The target is bacterial thioredoxin: MAVVEITKNNIQEIVESNNMIILDFWATWCAPCRRFAPIFESVAAKHPDVIFGKIDTEAEVELADKFQIKSIPTLMIIKESDIIFSQPGALPEEIFEQIVVKAKEIDMEEVRRENS

The starting nanobody, numbered sequentially rather than by an antibody scheme: EVQLVESGGGVVQPGRSLRLSCAASGFTFSIYAMHWVRQAPGKGLEWIGNIGAVGYRNYNPSLKSLVTISRDDSTNTLYLQMNSLRAEDTAIYYCARDRRLLVVPGRKIDRLASWGKGTLVTVSS

Folding the sequences together gives this model.
């Protein structure tokens, strides 16, 4: 499945309809973001069961503020409506894919208990 | 409750090797990055290194050739292997859990949530 563009107009439905989503916060002026884009797309192609979305922080200032984005690129995973991963900086493809695989395995009920 | 218990410290002669362990309980060990930090007498905290949930390791450049960090998720145990120990390696050694899930952590220690009580290593003739 192709990478989805996420805006203030579609994010609520996407979060509500999907168990896990993966977000790339980016901007056109950001060279590290442009270098990460093909890595994000390659991993997305390997995991069609998960929504991979990109948020253009220049176009979506309110969303970037809501998610407290302070630098780009920032990679974020939301699972069962909780942010379970948020990390500034690009990642190598192998590391990023291992994080995706591990995130699929997380028992959110257990995590909530551990962090409550 | 989160518990981290270091062991394996003691008195050791210079030039010897030592392996420290950190037993973790009360949380899902396998999804957190773990860190080793030490404090020599009269000194501040010195970050040794970390290991992420996916096995990515980072080390303090000044210690990189002397230490190896590993983890065993089946036994919830973090390890620190130290080689060619010197008197300057005398310190209390702490393990600590990163606050964040799944991160590939950097060397900052101000984000560590849970700390063990430490194990003393004394390198002395």
């Amino acid at each position: 499945m192709a990478v989805v563009e996420i805006t203030k107009n579609n994010i609520q439905e996407i979060v509500e309809s999907n168990n896990m989503i993966i977000l790339d916060f980016w901007a056109t002026w950001c060279a590290p973001c442009r270098r990460f884009a093909p890595i994000f797309e390659s991993v997305a192609a390997k995991h069609p069961d998960v929504i991979f979305g990109k948020i253009d922080t220049e176009a979506e200032v309110e969303l970037a503020d809501k998610f407290q984005i302070k630098s780009i690129p920032t990679l974020m995973i939301i699972k069962e409506s909780d942010i379970i991963f948020s990390q500034p900086g690009a990642l190598p493809e192998e590391i990023f894919e291992q994080i995706v695989v591990k995130a699929k395995e997380i028992d959110m009920e257990e995590v909530r208990r551990e962090n409550s | 409750e989160v518990q981290l218990v270091e062991s394996g410290g003691g008195v050791v002669q210079p030039g010897r090797s030592l392996r420290l362990s950190c037993a973790a309980s009360g949380f899902t060990f396998s999804i957190y990055a773990m860190h080793w930090v030490r404090q020599a007498p009269g000194k501040g905290l010195e970050w040794i290194g970390n290991i992420g949930a996916v096995g990515y390791r980072n080390y303090n450049p000044s210690l990189k050739s002397l230490v190896t960090i590993s983890r065993d998720d089946s036994t919830n145990t973090l390890y620190l292997q130290m080689n060619s120990l010197r008197a300057e390696d005398t310190a209390i050694y702490y393990c600590a859990r990163d606050r964040r899930l799944l991160v590939v952590p950097g060397r900052k220690i101000d984000r560590l949530a849970s700390w063990g009580k430490g194990t003393l290593v004394t390198v002395s003739s």

All structures and outcomes here are computed predictions, untested at the bench.

Here's the takeaway for the first swap, Tyr56Trp in the binder's CDR2: predicted binding deteriorates. Tyr56 rests against Ile95 on a target helix, while the tryptophan variant cannot be placed reliably. The larger ring may not fit that spot. The starting design remains the parent, meaning the best design so far, on which the next step builds.

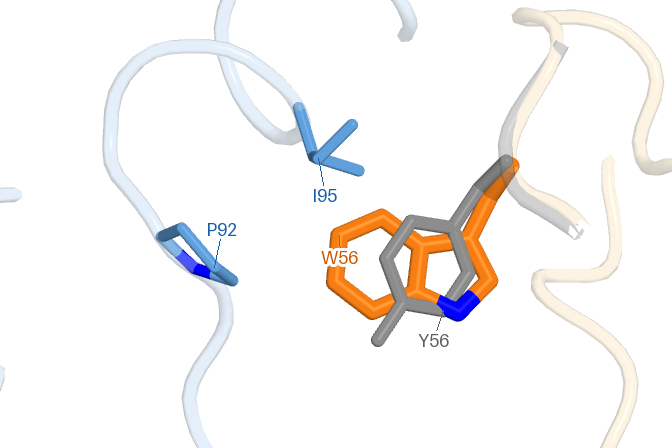
Tyr56Trp near target Pro92 and Ile95, with the old side chain gray, the new one orange and target residues blue. These views use one predicted model apiece and draw its polar contacts as dashes; only those that persist from model to model count as bonds in the text.

For the binder carrying Tyr32Asn in CDR1, the modelled association is disfavored relative to the parent. Tyr32 hydrogen bonds to target Asn115, and the variant's binding geometry is uncertain. Asparagine can form hydrogen bonds too, but it is probably too short to reach the same partner.

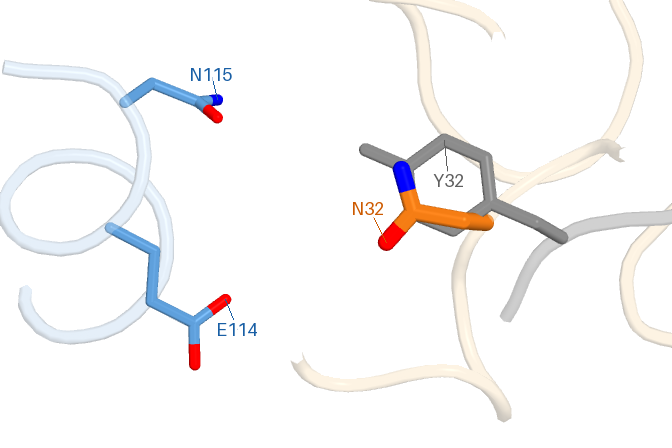
Tyr32Asn with target Glu114 and Asn115.

Should Tyr32Phe be made, recognition of the target is expected to deteriorate. Phenylalanine keeps the ring and removes only the hydroxyl. There is no dependable structure for this variant, but the comparison suggests that the hydroxyl's bond to target Asn115 matters.

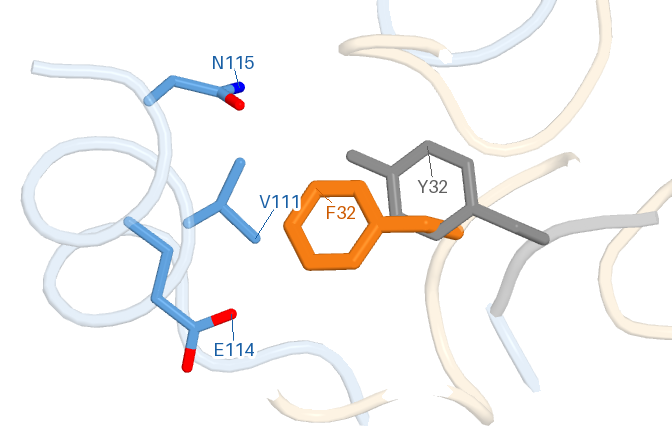
Tyr32Phe with target Val111, Glu114 and Asn115.

From what the model says, Tyr32Ala likely diminishes binding. Alanine has neither the ring nor a group that could bond to target Asn115, and the complex is poorly defined. All three replacements fit a need for both reach and a polar tip, so Tyr32 stays.

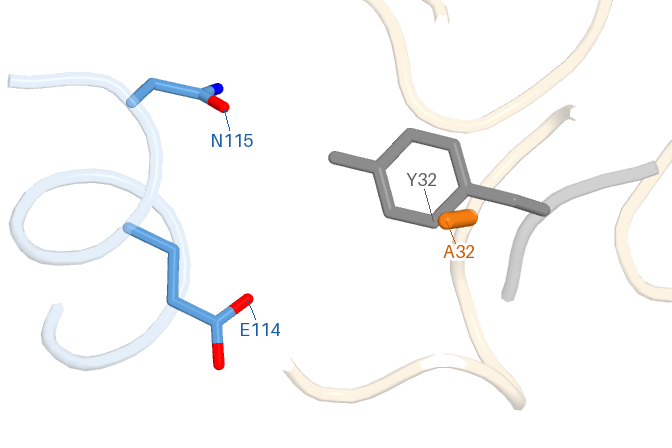
Tyr32Ala beside target Glu114 and Asn115.

Under Phe27Tyr in CDR1, the interface is predicted to become neither stronger nor weaker. Phe27 only grazes target Glu114, so an added hydroxyl may have little to act on, although the tyrosine's placement is uncertain. The parent keeps phenylalanine.

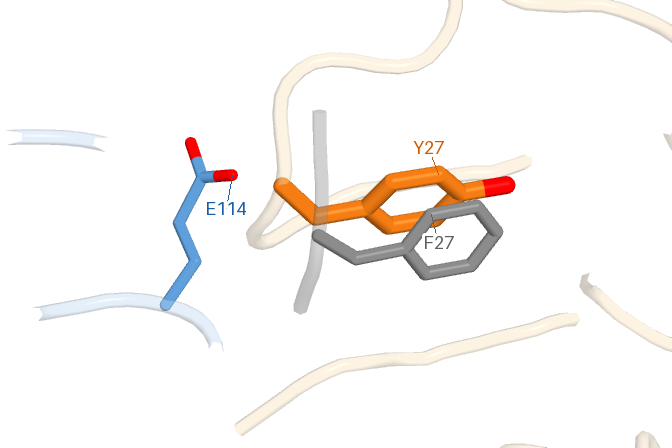
Phe27Tyr with target Glu114.

Compared with the parent, the CDR3 variant Val104Leu is predicted to bind worse. Val104 hydrogen bonds to target Gln87 through its backbone, which leucine could do equally well in principle. The longer side chain may crowd the site and displace the loop, but without a trustworthy structure that remains a guess. Valine stays.

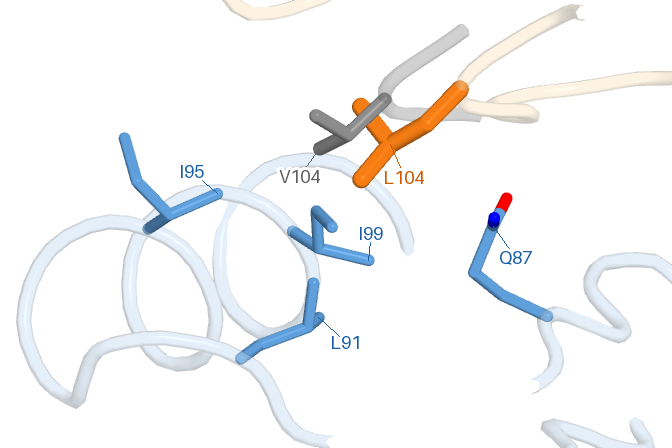
Val104Leu among target Gln87, Leu91, Ile95 and Ile99.

Here's the takeaway for Pro105Tyr, next along CDR3: predicted binding improves greatly. Proline makes no consistent contact with the target, whereas tyrosine lies against target Gln87 on a strand and Leu91 in a loop. The binder's neighbouring Val104 also gains packing against target Ile95 and Ile99.

The ring appears to cover surface that proline leaves unused, and lifting proline's backbone constraint may help Val104 settle against the hydrophobic side of the helix. This variant becomes the parent.

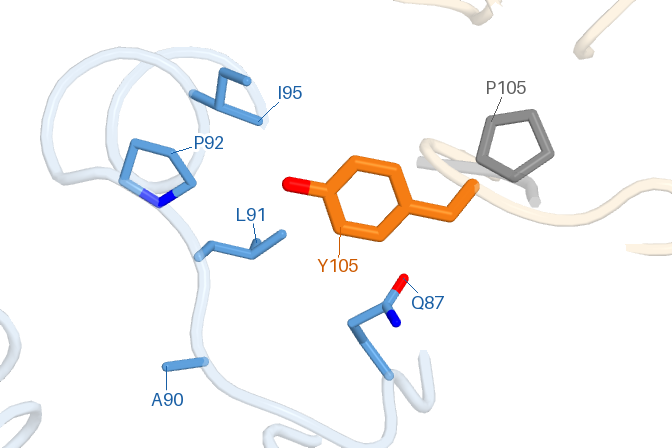
Pro105Tyr with target Gln87, Ala90, Leu91, Pro92 and Ile95.

For the binder carrying Thr28Ser in CDR1, the computed association is disfavored relative to the new parent. Both residues hydrogen bond to target Glu114 through backbone and side chain, so the contacts don't explain the loss. Threonine's extra methyl may help hold the local shape, and Thr28 is retained.

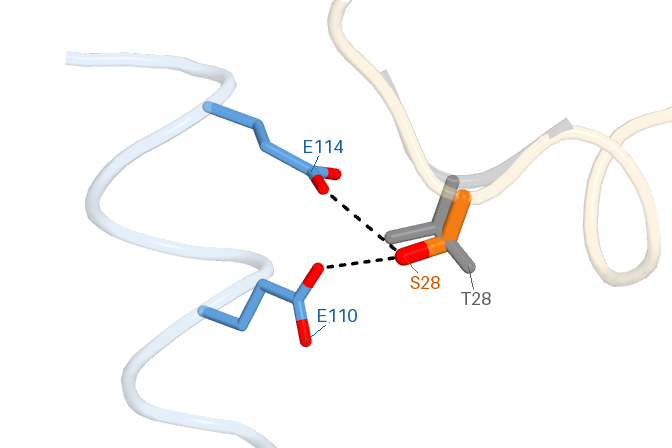
Thr28Ser with target Glu110 and Glu114.

Should Ile31Arg be made in CDR1, recognition is predicted to deteriorate sharply. In the parent, Ile31 nestles against target Lys102 and Ile106. With arginine, the model finds no convincing arrangement. A long, positively charged side chain plausibly suits neither the nonpolar isoleucine nor the like-charged lysine, and the swap is dropped.

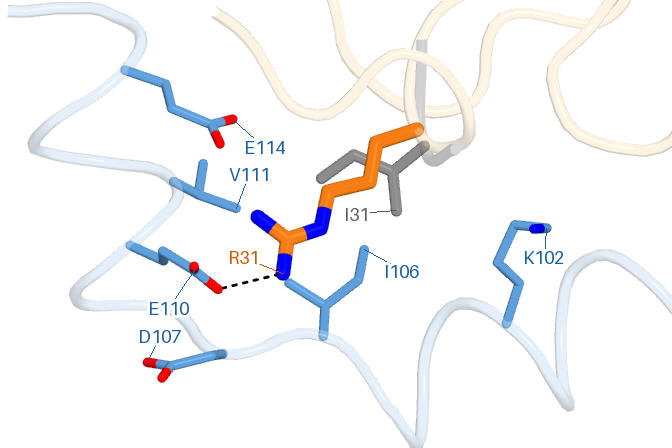
Ile31Arg with target Lys102, Ile106, Asp107, Glu110, Val111 and Glu114.

According to the model, Tyr105Leu likely diminishes binding by a wide margin. The parent's tyrosine covers target Gln87 and Leu91, while the leucine variant has no well-defined fit. Hydrophobicity alone seems insufficient here. The flat ring, its hydroxyl or both may be what counts, and Tyr105 stays.

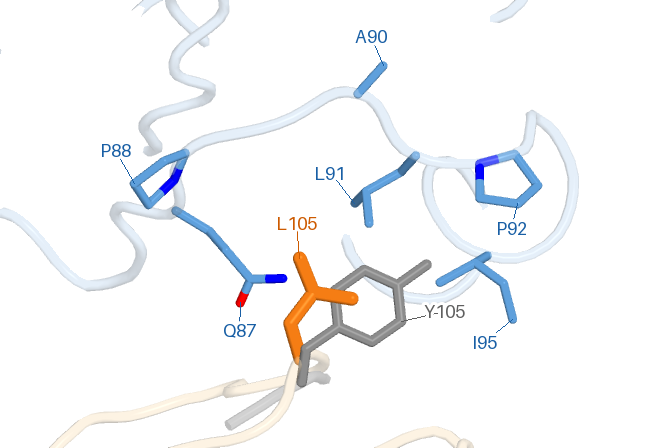
Tyr105Leu with target Gln87, Pro88, Ala90, Leu91, Pro92 and Ile95.

Under Leu101Trp in CDR3, the interface is expected to become much weaker. Tryptophan touches the same target residues as leucine, Ile84 and Val111, and binder Asp73 even gains a salt bridge to target Lys102. These contacts don't account for the drop. Perhaps the bulky ring fits only with strain, which an extra salt bridge need not offset. The parent keeps leucine.

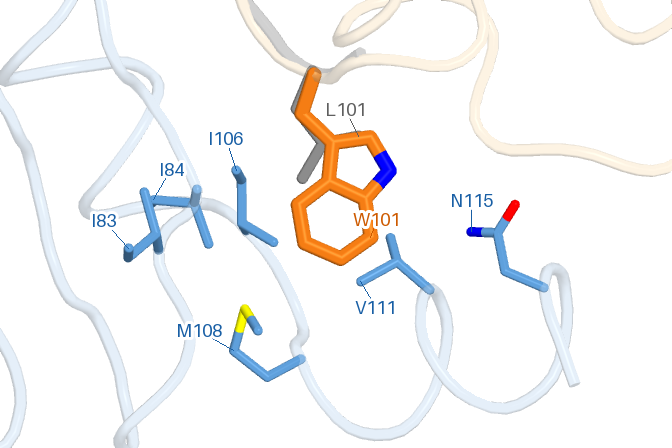
Leu101Trp with target Ile83, Ile84, Ile106, Met108, Val111 and Asn115.

The CDR3 variant Arg111Tyr is weighed against the parent, and its predicted binding comes out better. Neither residue holds a lasting contact with the target, so direct interactions offer no explanation. An effect on loop shape or the removal of a positive charge could be responsible. The swap joins Pro105Tyr in the parent.

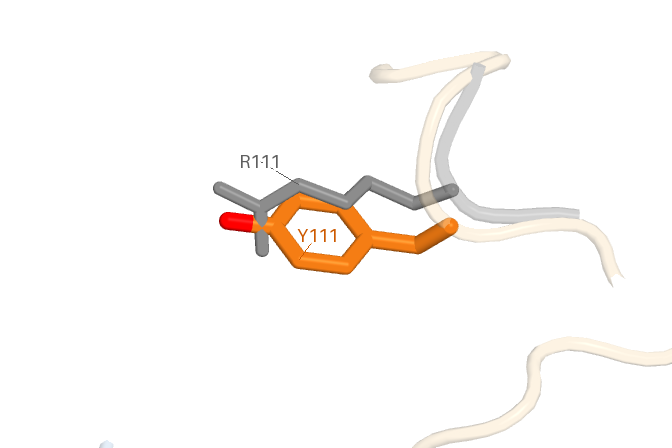
Arg111Tyr, with no target residue close enough to draw.

Here's the takeaway for Lys108Asp, also in CDR3: computed binding improves. Again, neither side chain steadily engages the target, so the cause is presumably indirect. Reversing a charge in this arginine-rich loop may ease repulsion within it and favor its bound shape. The swap is carried forward.

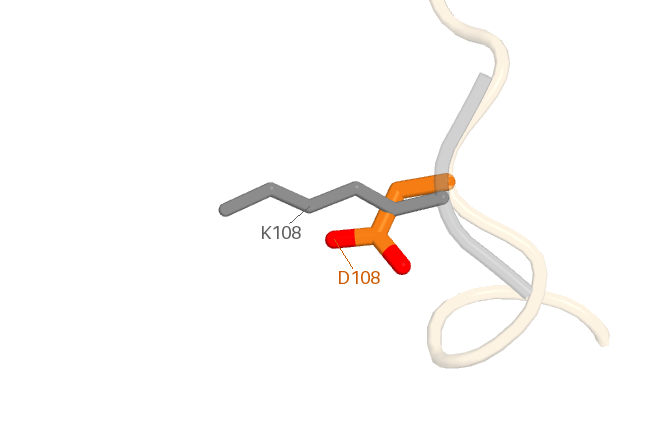
Lys108Asp, with no target residue within drawing range.

For the binder carrying Leu102Lys in CDR3, the predicted association is strongly disfavored relative to the parent. Leu102 sits among target Phe85, Ile99, Lys102, Ala103 and Ile106, a largely hydrophobic pocket between strand and helix. The variant cannot be positioned with confidence. Burying a charged amine there would probably cost its hydration and offer little in return, so Leu102 stays.

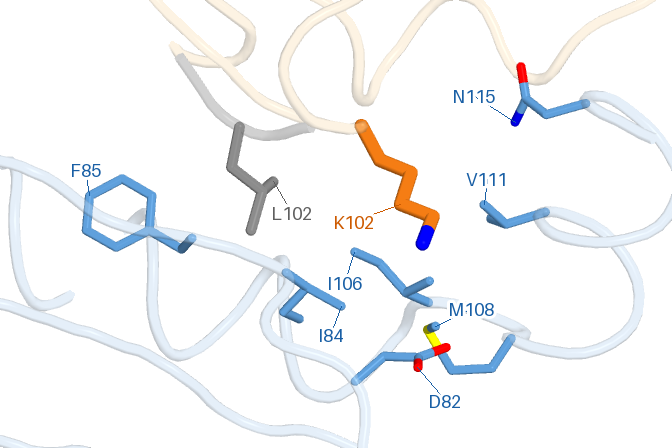
Leu102Lys laid onto the parent's pose, with target Asp82, Ile84, Phe85, Ile106, Met108, Val111 and Asn115.

Should Thr28Tyr be made in CDR1, recognition is expected to deteriorate. Tyrosine keeps the backbone hydrogen bond to target Glu114 but gives up threonine's side-chain bond. It instead bonds to the backbone of target Glu105 and Asp107 and leans on target Ile106, Asp107, Glu110 and Val111.

The rest of CDR1 changes too. Binder Tyr32 switches from target Asn115 to Glu114, while binder Ser30 loses its backbone hydrogen bond to target Lys102 and binder Ile31 loses its packing on that lysine. The new contacts seem not to repay the disruption, and the parent keeps Thr28.

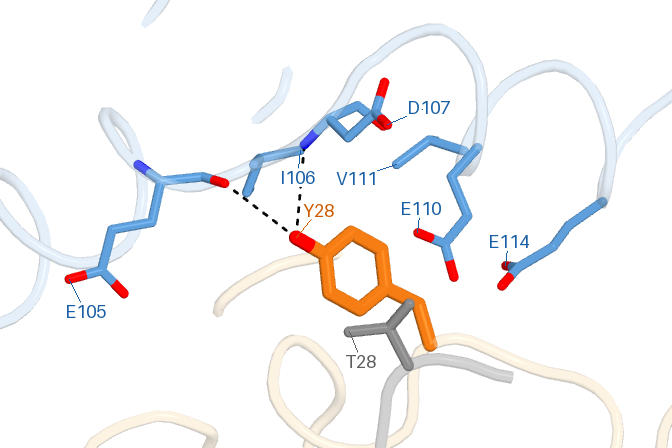
Thr28Tyr with target Glu105, Ile106, Asp107, Glu110, Val111 and Glu114.

The best design of the series carries Pro105Tyr, Lys108Asp and Arg111Tyr, has a confidently modelled interface, and is predicted to bind far better than the start: EVQLVESGGGVVQPGRSLRLSCAASGFTFSIYAMHWVRQAPGKGLEWIGNIGAVGYRNYNPSLKSLVTISRDDSTNTLYLQMNSLRAEDTAIYYCARDRRLLVVYGRDIDYLASWGKGTLVTVSS

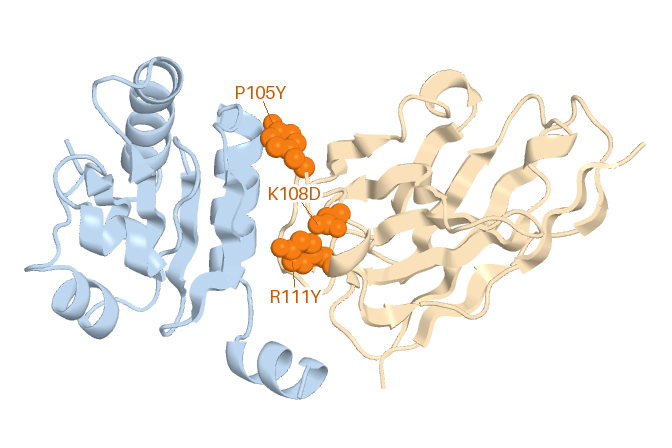
The final complex, with the target pale blue, the binder pale orange and side chains that differ from the start as orange spheres.

For this target, the predictions favor a CDR3 that fits compact nonpolar side chains against the strand and helices. Binder Leu101 meets target Ile84 and Val111, binder Leu102 fills the pocket around target Phe85 and Ile99, and binder Val104 contacts target Phe85, Leu91, Ile95 and Ile99. Beside them, tyrosine is the preferred residue at binder position 105, covering target Gln87 and Leu91. Away from the contact surface, the binder's Asp108 and Tyr111 are favored over the basic residues they replace.

In CDR1, the predictions favor Thr28 and Tyr32 for hydrogen bonds to target Glu114 and Asn115, with the binder's nonpolar Ile31 against target Lys102 and Ile106. In CDR2, they favor Tyr56 against target Ile95. They argue against positive charge at binder positions 31 and 102, extra bulk at 28, 56, 101 and 104, and trimming the side chains at 28, 32 and 105.